A minibinder against an Activator of Hsp90 ATPase homologue domain

The surface this binder covers is a helical face bordered by loops, mixing aromatic and aliphatic side chains with lysines and asparagines. It belongs to the target, an Activator of Hsp90 ATPase homologue 1/2-like C-terminal domain-containing protein from Flavobacteriaceae. All structures and effects on binding here are computed predictions, not measurements.

Target sequence: MGQKLEDRILSEIDTTIANNIVLKQSFTVNVPIDSVWNAYTTKKGWESWATSIAEVDFKINGRIRTNYNKKGEIGDKNTITLYVVNYIPKKQITLQAKLTKNFPEFMKKDEKDLFNIIHFKEINTSKTEVISYGIGYKNSKKYNSLLKFFIQGNVTSCGNLINYLETGKTSVKY

Starting binder: DEEEELRELLKFIVYMMIDRYGPPMTVKEIFKIVEEFIKDDGIEMSDDEIREIIEYVIEEFENQ

Modelled complex:
């Protein structure tokens, strides 16, 4: 994947509102918006950049369920569930993770406030901007540490997405 | 209680790394990442404590 793709992701933290710290991560990708949209909304998309196994029910209140382990299966204890809260076609998706028992208790207590909001903007017919907002974090030492970890994981995932979209190669190496 | 929350946070981080990268990533590689994370955040934790957390999480995966 390389550090160069990860350098294309800009990460910013807005601490203006103490009970709604916002992690903003943004990048551009040299493909049409339809390609980007399909990568976020389909099984083939998710399995090409984000995870090994995906089941995607892309509708309001639908679920995107994933598993990094290609030898696993959807529904096991390592399955990650994201709820599709709402969306505007080719403009915005709001996701909310179901936090499992492995998450820290302080984060699980705040689960209902935590969302990922992804915006898509057509720059031109061959170039798309993606802006991802992680919202609802709190201004505390433990959340600051957690955010540093999420930033790097998200940067890696966004780099994989760019590679997949711009080269056609599957980026996920799990 | 703050120390317990730190251990809980580190267990979560190790779990996520193993779940996401497990087969290609070795215990030694996981150790280095955790060590850098702790150093960057100014957290004091011994090498033995870090190894204990990593081994604990690996056992949780193996007993699943």
């Amino acid at each position: 994947m390389g550090q160069k793709l990860e350098d294309r992701i800009l990460s910013e933290i807005d601490t203006t509102i103490a009970n709604n710290i916002v992690l903003k991560q943004s990048f551009t990708v040299n493909v049409p918006i339809d390609s980007v949209w399909n990568a976020y909304t389909t099984k083939k998309g998710w399995e090409s950049w984000a995870t090994s196994i995906a089941e995607v029910d892309f509708k309001i209140n639908g679920r995107i369920r994933t598993n990094y382990n290609k030898k696993g299966e959807i529904g096991d204890k390592n399955t990650i569930t994201l709820y599709v809260v709402n969306y505007i076609p080719k403009k915005q998706i709001t996701l909310q993770a179901k936090l499992t028992k492995n998450f820290p208790e302080f984060m699980k207590k705040d689960e209902k406030d935590l969302f990922n909001i992804i915006h898509f903007k057509e720059i031109n017919t061959s170039k798309t901007e993606v802006i991802s907002y992680g919202i609802g974090y709190k201004n505390s030492k433990k959340y600051n540490s957690l955010l540093k970890f999420f930033i790097q994981g998200n940067v890696t995932s966004c780099g994989n997405l760019i590679n997949y979209l711009e080269t056609g190669k599957t980026s996920v190496k799990y | 209680d703050e120390e317990e929350e730190l251990r809980e946070l580190l267990k979560f981080i190790v779990y996520m790394m193993i779940d996401r990268y497990g087969p290609p990533m070795t215990v030694k590689e996981i150790f280095k990442i955790v060590e850098e994370f702790i150093k960057d955040d100014g957290i004091e934790m011994s090498d033995d404590e870090i190894r204990e957390i990593i081994e604990y999480v690996i056992e949780e995966f193996e007993n699943q």

The 64-residue binder has three helices and lays the first across the target's P104, L146 and F149. Each mutant is built on the incumbent, the best design so far, and mutated positions always belong to the binder.

1. L to R at position 9, F to W at 12, M to L at 16 and R to L at 20 together greatly impair predicted binding. All lie on helix 1, where the original residues span the target from P104 and L146 to F149 and Y174. The mutant cannot be placed reliably, so the cause is unresolved.

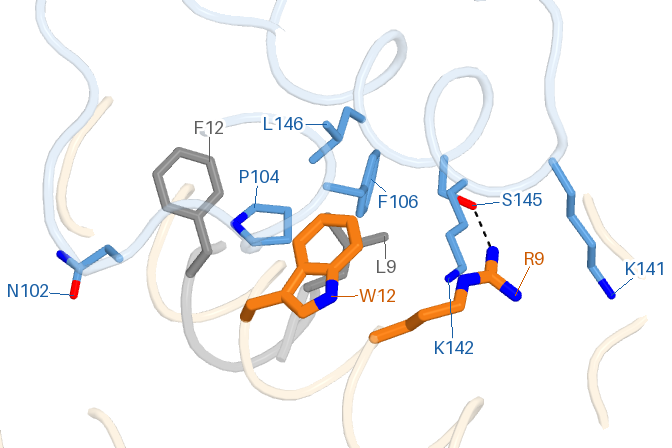
Binder mutations F12W and L9R near target P104, F106 and L146, with old side chains gray, new ones orange and target residues blue. Here and below, any dashes link polar atoms that lie close in one sampled model; the text goes by what most predictions agree on, which may be fewer bonds.

2. L to F at position 6 is predicted to be helpful. The leucine in helix 1 has no lasting contact, whereas the ring lies against target K141 and K142, probably using the greasy stems of these lysines. This becomes the incumbent.

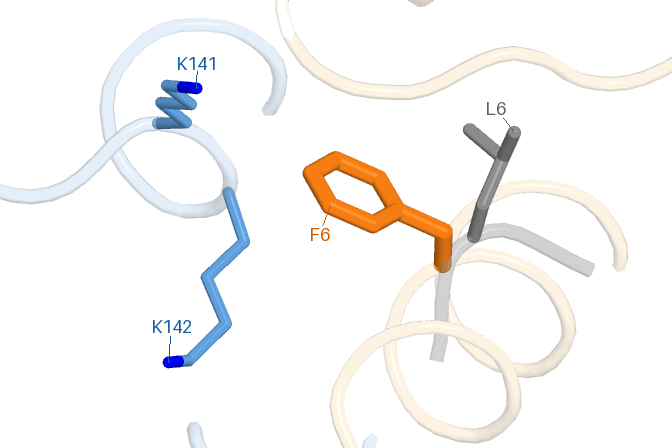
Binder L6F with target K141 and K142.

3. With F to L at position 12 and I to T at 38, predicted affinity falls steeply. Binder F12 nestles among target F103, P104, L146, F149 and F150; leucine reaches only N102 and P104, in a different pose. Position 38, in helix 2, merely loses a glancing touch on target S145, so I suspect the missing ring.

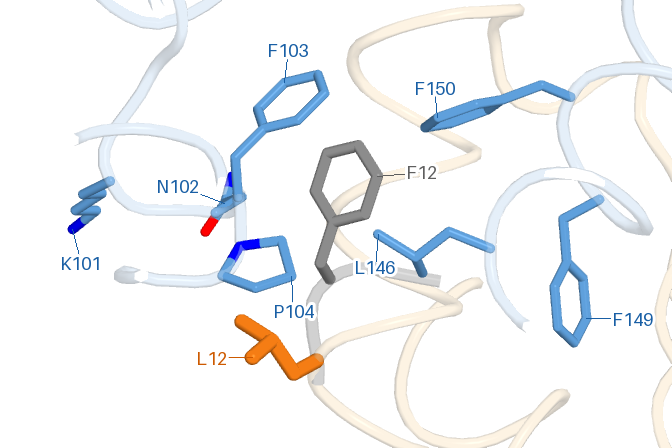
Binder F12L with target F103, P104, L146, F149 and F150.

4. E to D at position 5, L to V at 10, G to Q at 22 and N to S at 63 give a mutant that is superior by the score. Binder D5 keeps the glutamate's salt bridge to target K142 and its packing on F106. Binder Q22 grazes target Y68 and N69, while positions 10 and 63 stay off the interface. Binder Y21 gains contact with target Y174, but binder R20 loses hydrogen bonds to G153 and S157. These contacts offer no clear explanation. All four mutations carry forward.

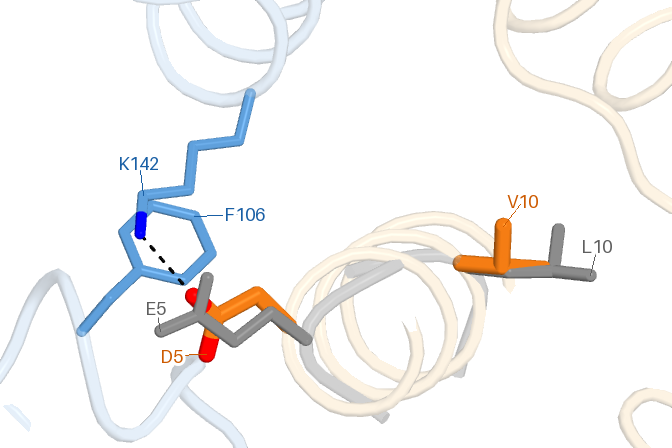
Binder E5D and L10V, with target F106 and K142.

5. F to Y at position 37 is predicted to be harmless, with no gain. This helix 2 ring still rests on target K148 and F149, trading contact with Q152 for backbone hydrogen bonds to S145 and K148. The incumbent stands.

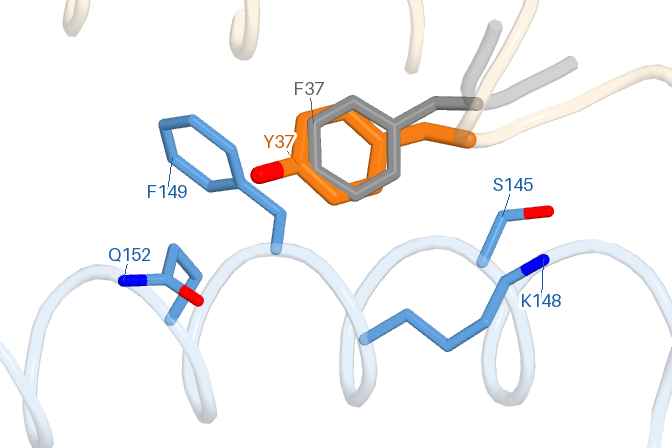
Binder F37Y with target S145, K148, F149 and Q152.

6. Predicted binding is much weaker with E to D at position 2, D to S at 5, Y to F at 15 and F to L at 61. Serine replaces the salt bridge to target K142 with a hydrogen bond and leaves F106. Without its hydroxyl, position 15 stops hydrogen bonding to target N78 and N102, and positions 2 and 61 lose marginal contacts. Any of these could contribute.

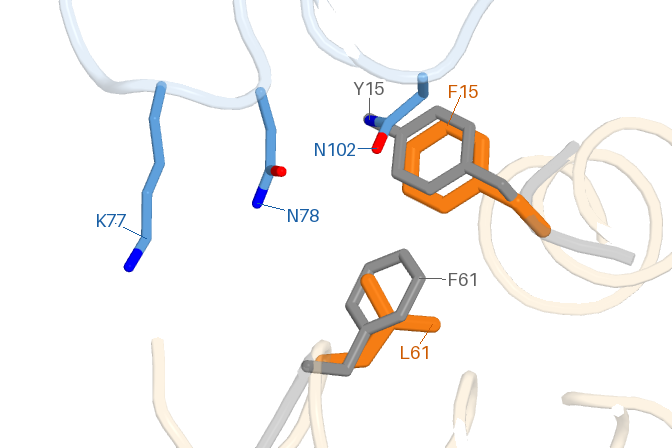
Binder Y15F and F61L with target K77, N78 and N102.

7. I to V at position 13 with D to N at 41 is predicted to improve binding. Valine keeps helix 1 in contact with target F149. In helix 2, the asparagine retains the hydrogen bond to target S145 but gives up the salt bridge to K148, while binder E60 gains one to target K101. The K148 pairing thus seems expendable. Both mutations join the incumbent.

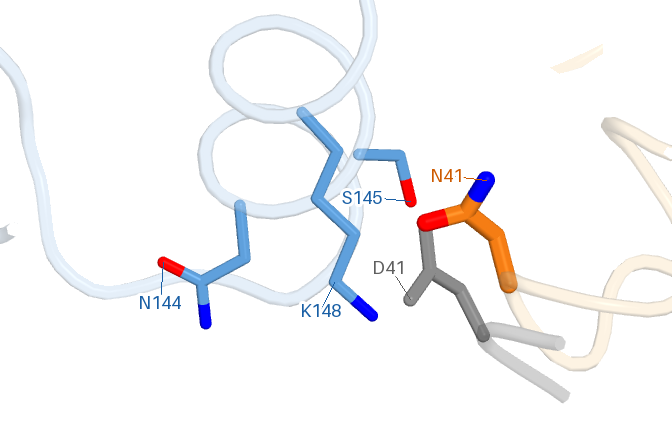
Binder D41N with target N144, S145 and K148.

8. F to M at position 12 is predicted to be very harmful. Methionine still meets target F103, P104 and L146 but misses F149 and F150. The pose shifts, and binder F6 leaves target K141 and K142. This lone mutation suggests that a flexible hydrophobic chain cannot replace a broad, rigid ring among the target's phenylalanines.

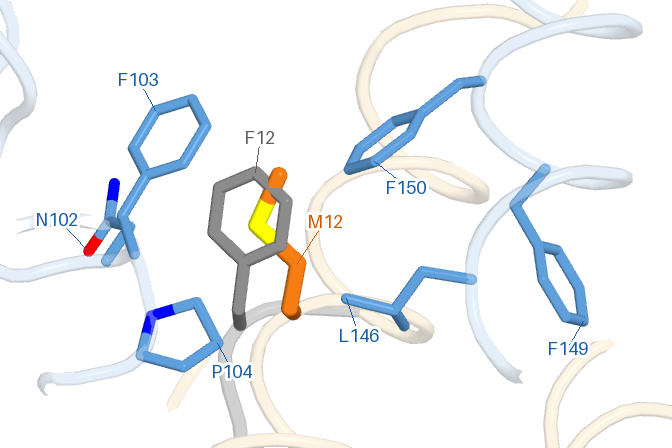
Binder F12M with target F103, P104, L146, F149 and F150.

9. F to S at position 12, Y to M at 21 and I to Q at 43 make a mutant far inferior by the score. Serine touches only target P104, and loop positions 21 and 43 lose the target altogether. As the pose moves, binder D5 parts from target K142. Removing the ring at 12 is probably damage enough.

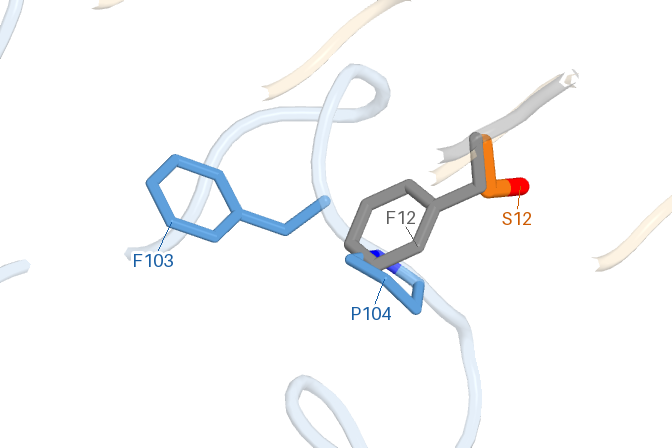
Binder F12S with target F103 and P104, the old binder laid onto the new pose.

10. Predicted affinity rises with Y to H at position 21, M to L at 25 and F to Y at 37. Histidine stays against target Y174 and adds a hydrogen bond to its backbone; binder Y37 adds one to the backbone of target S145. Loop position 25 remains off the interface. Since Y37 alone was neutral earlier, the histidine is a plausible contributor, though untested alone. All three are kept.

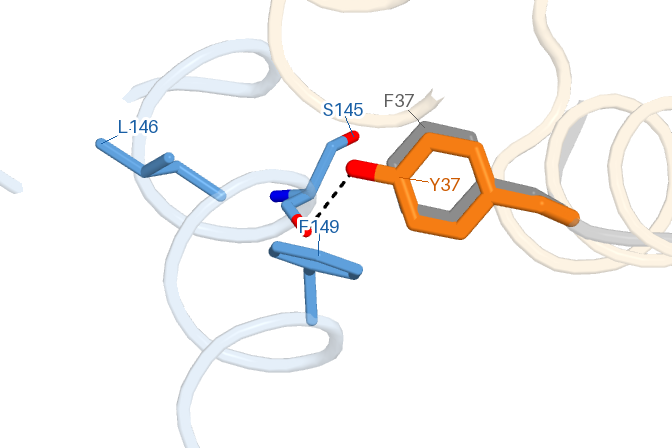
Binder F37Y with target S145, L146 and F149.

11. D to E at position 5 with E to Q at 8 sharply impairs predicted binding. Binder E5 keeps the salt bridge to target K142 but loses its packing there and on F106. Binder E8 rests on target P104 and hydrogen bonds to the E105 backbone; glutamine turns instead to the backbone of K101 and N102. Earlier incumbents carried E5, so position 8 is the likelier cause.

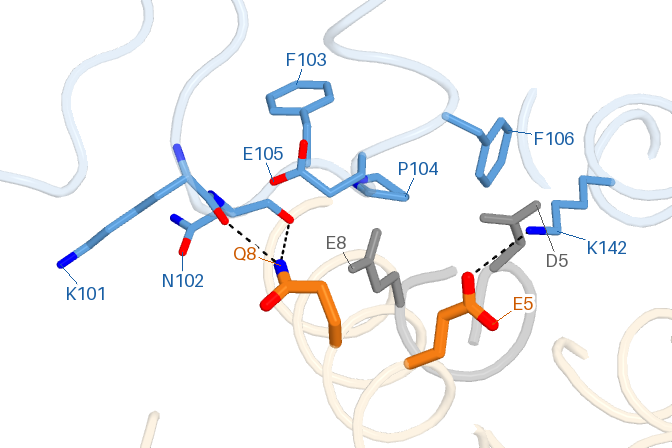
Binder E8Q and D5E with target K101, N102, P104, E105, F106 and K142.

12. Y to F at position 15 with F to M at 61 leaves predicted binding about level. The ring stays on target N102 without its hydrogen bonds, and position 61, in helix 3, remains peripheral. The hydroxyl looks dispensable, pointing to the other mutations in mutant 6, perhaps the lost charge at 5. Neither change is adopted.

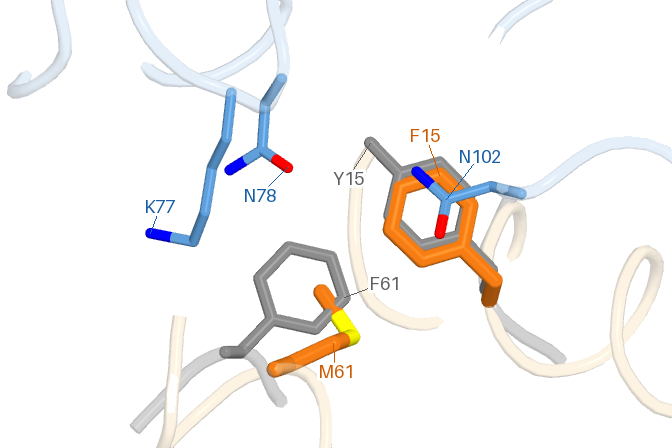
Binder Y15F and F61M with target K77, N78 and N102.

13. F to M at position 6, F to L at 12 and I to V at 43 are together predicted to be very harmful. Methionine loses target K141 and K142, leucine falls short of F149 and F150, and valine drops a faint loop contact. The pose shifts, echoing the other mutants with a smaller residue at 12.

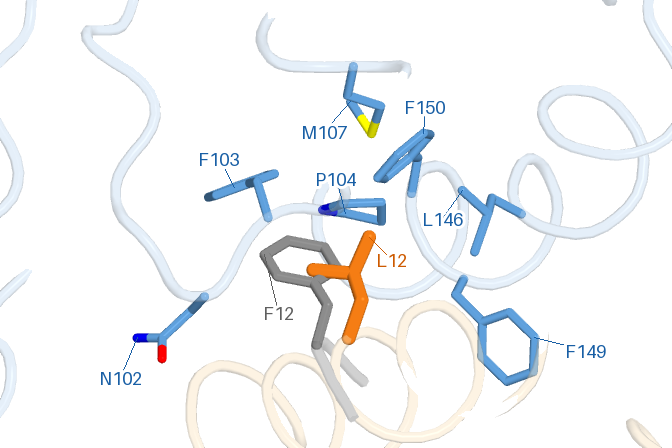
Binder F12L with target F103, P104, L146, F149 and F150.

14. With E to R at position 8, L to V at 9 and Y to I at 15, predicted affinity drops heavily. The original residues engage target P104, E105, L146 and N102, but the mutant has no dependable pose to inspect. Charge reversal could matter, as could two beta-branched residues unsettling helix 1.

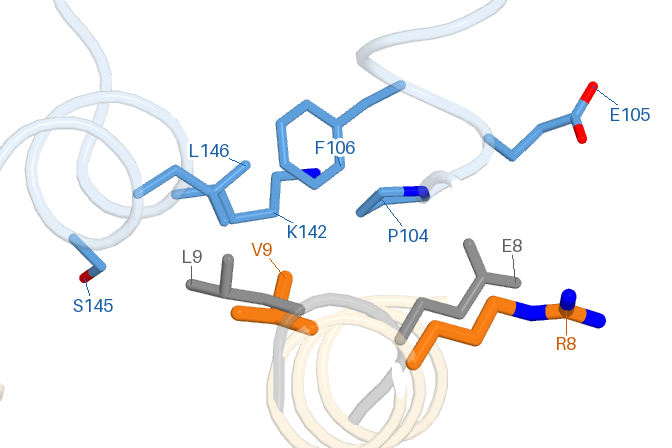
Binder L9V and E8R near target P104, E105 and L146.

15. V to I at position 13 is predicted to be harmless and is not retained. Either side chain meets target F149, although binder Y37 now loses that contact. This neutral reversal hints that the gain in mutant 7 owes more to binder N41.

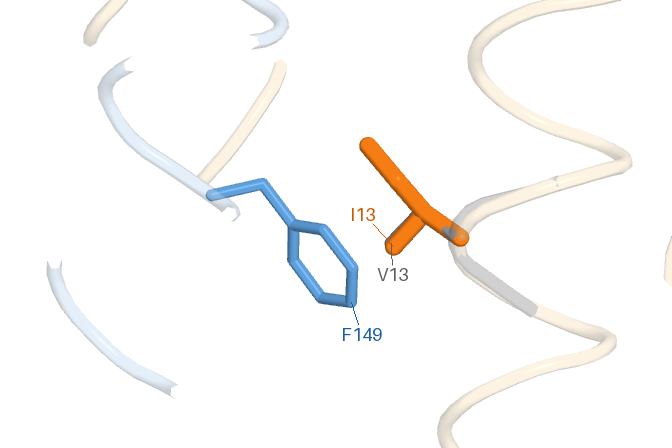
Binder V13I with target F149.

16. D to L at position 19 with Q to N at 64 barely changes predicted affinity. Leucine sits more fully against target Y68 and N78, while the shorter terminal residue only brushes target K77. The effects may cancel or both be small, and the incumbent stays.

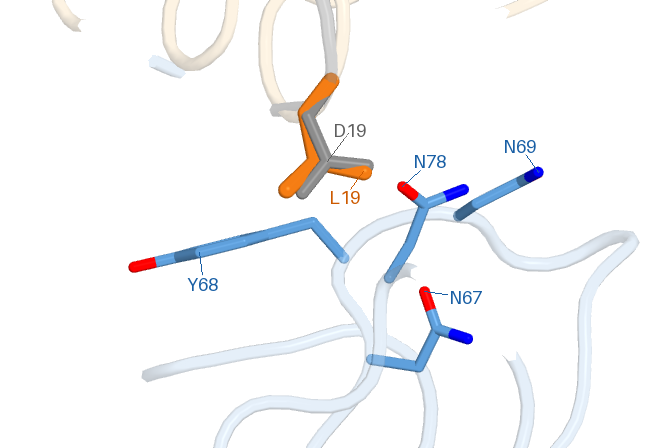
Binder D19L with target Y68 and N78.

17. D to E at position 19, I to M at 43 and F to P at 61 make predicted binding far weaker. Glutamate gains a hydrogen bond to target N78 and methionine stays marginal, but binder F6 leaves target K141 and K142, and binder Y37 stops packing on S145. Proline, lacking a backbone NH, may disrupt helix 3, though the contacts do not establish that.

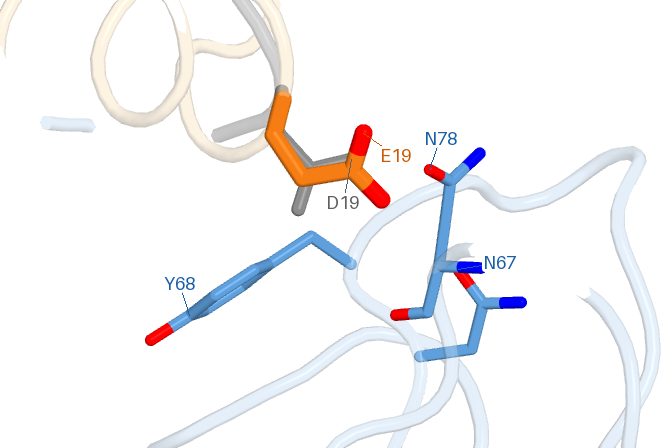
Binder D19E with target N67, Y68 and N78.

The best design is mutant 10, which combines the mutations from mutants 2, 4, 7 and 10. Its modelled interface is confident, and its predicted binding is much stronger than that of the start.

Final binder: DEEEDFRELVKFVVYMMIDRHQPPLTVKEIFKIVEEYIKDNGIEMSDDEIREIIEYVIEEFESQ

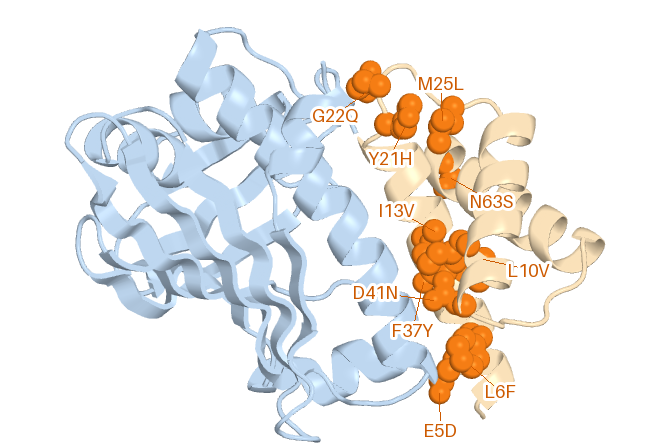
The final complex, with the target pale blue, the binder pale orange and side chains that differ from the start as orange spheres.

Above all, the predictions favor phenylalanine at binder position 12, set among target F103, P104, L146, F149 and F150. Around it they keep hydrophobic side chains: L9 on target L146, and V or I at 13 and M16 on target F149. At the start of helix 1 they favor an aromatic ring at 6 against the target's lysines, an acid at 5 for target K142, and glutamate at 8 for the E105 backbone.

Farther out, Y or F suits binder positions 15 and 37. The best design also sets binder R20 and H21 against target Y174 and a neutral N41 against target S145, though their individual worth is less certain. Smaller or non-aromatic residues at 12 are the clearest thing to avoid. Removing the acids at 5 or 8 and putting proline in helix 3 also look risky, on evidence from combined mutations only.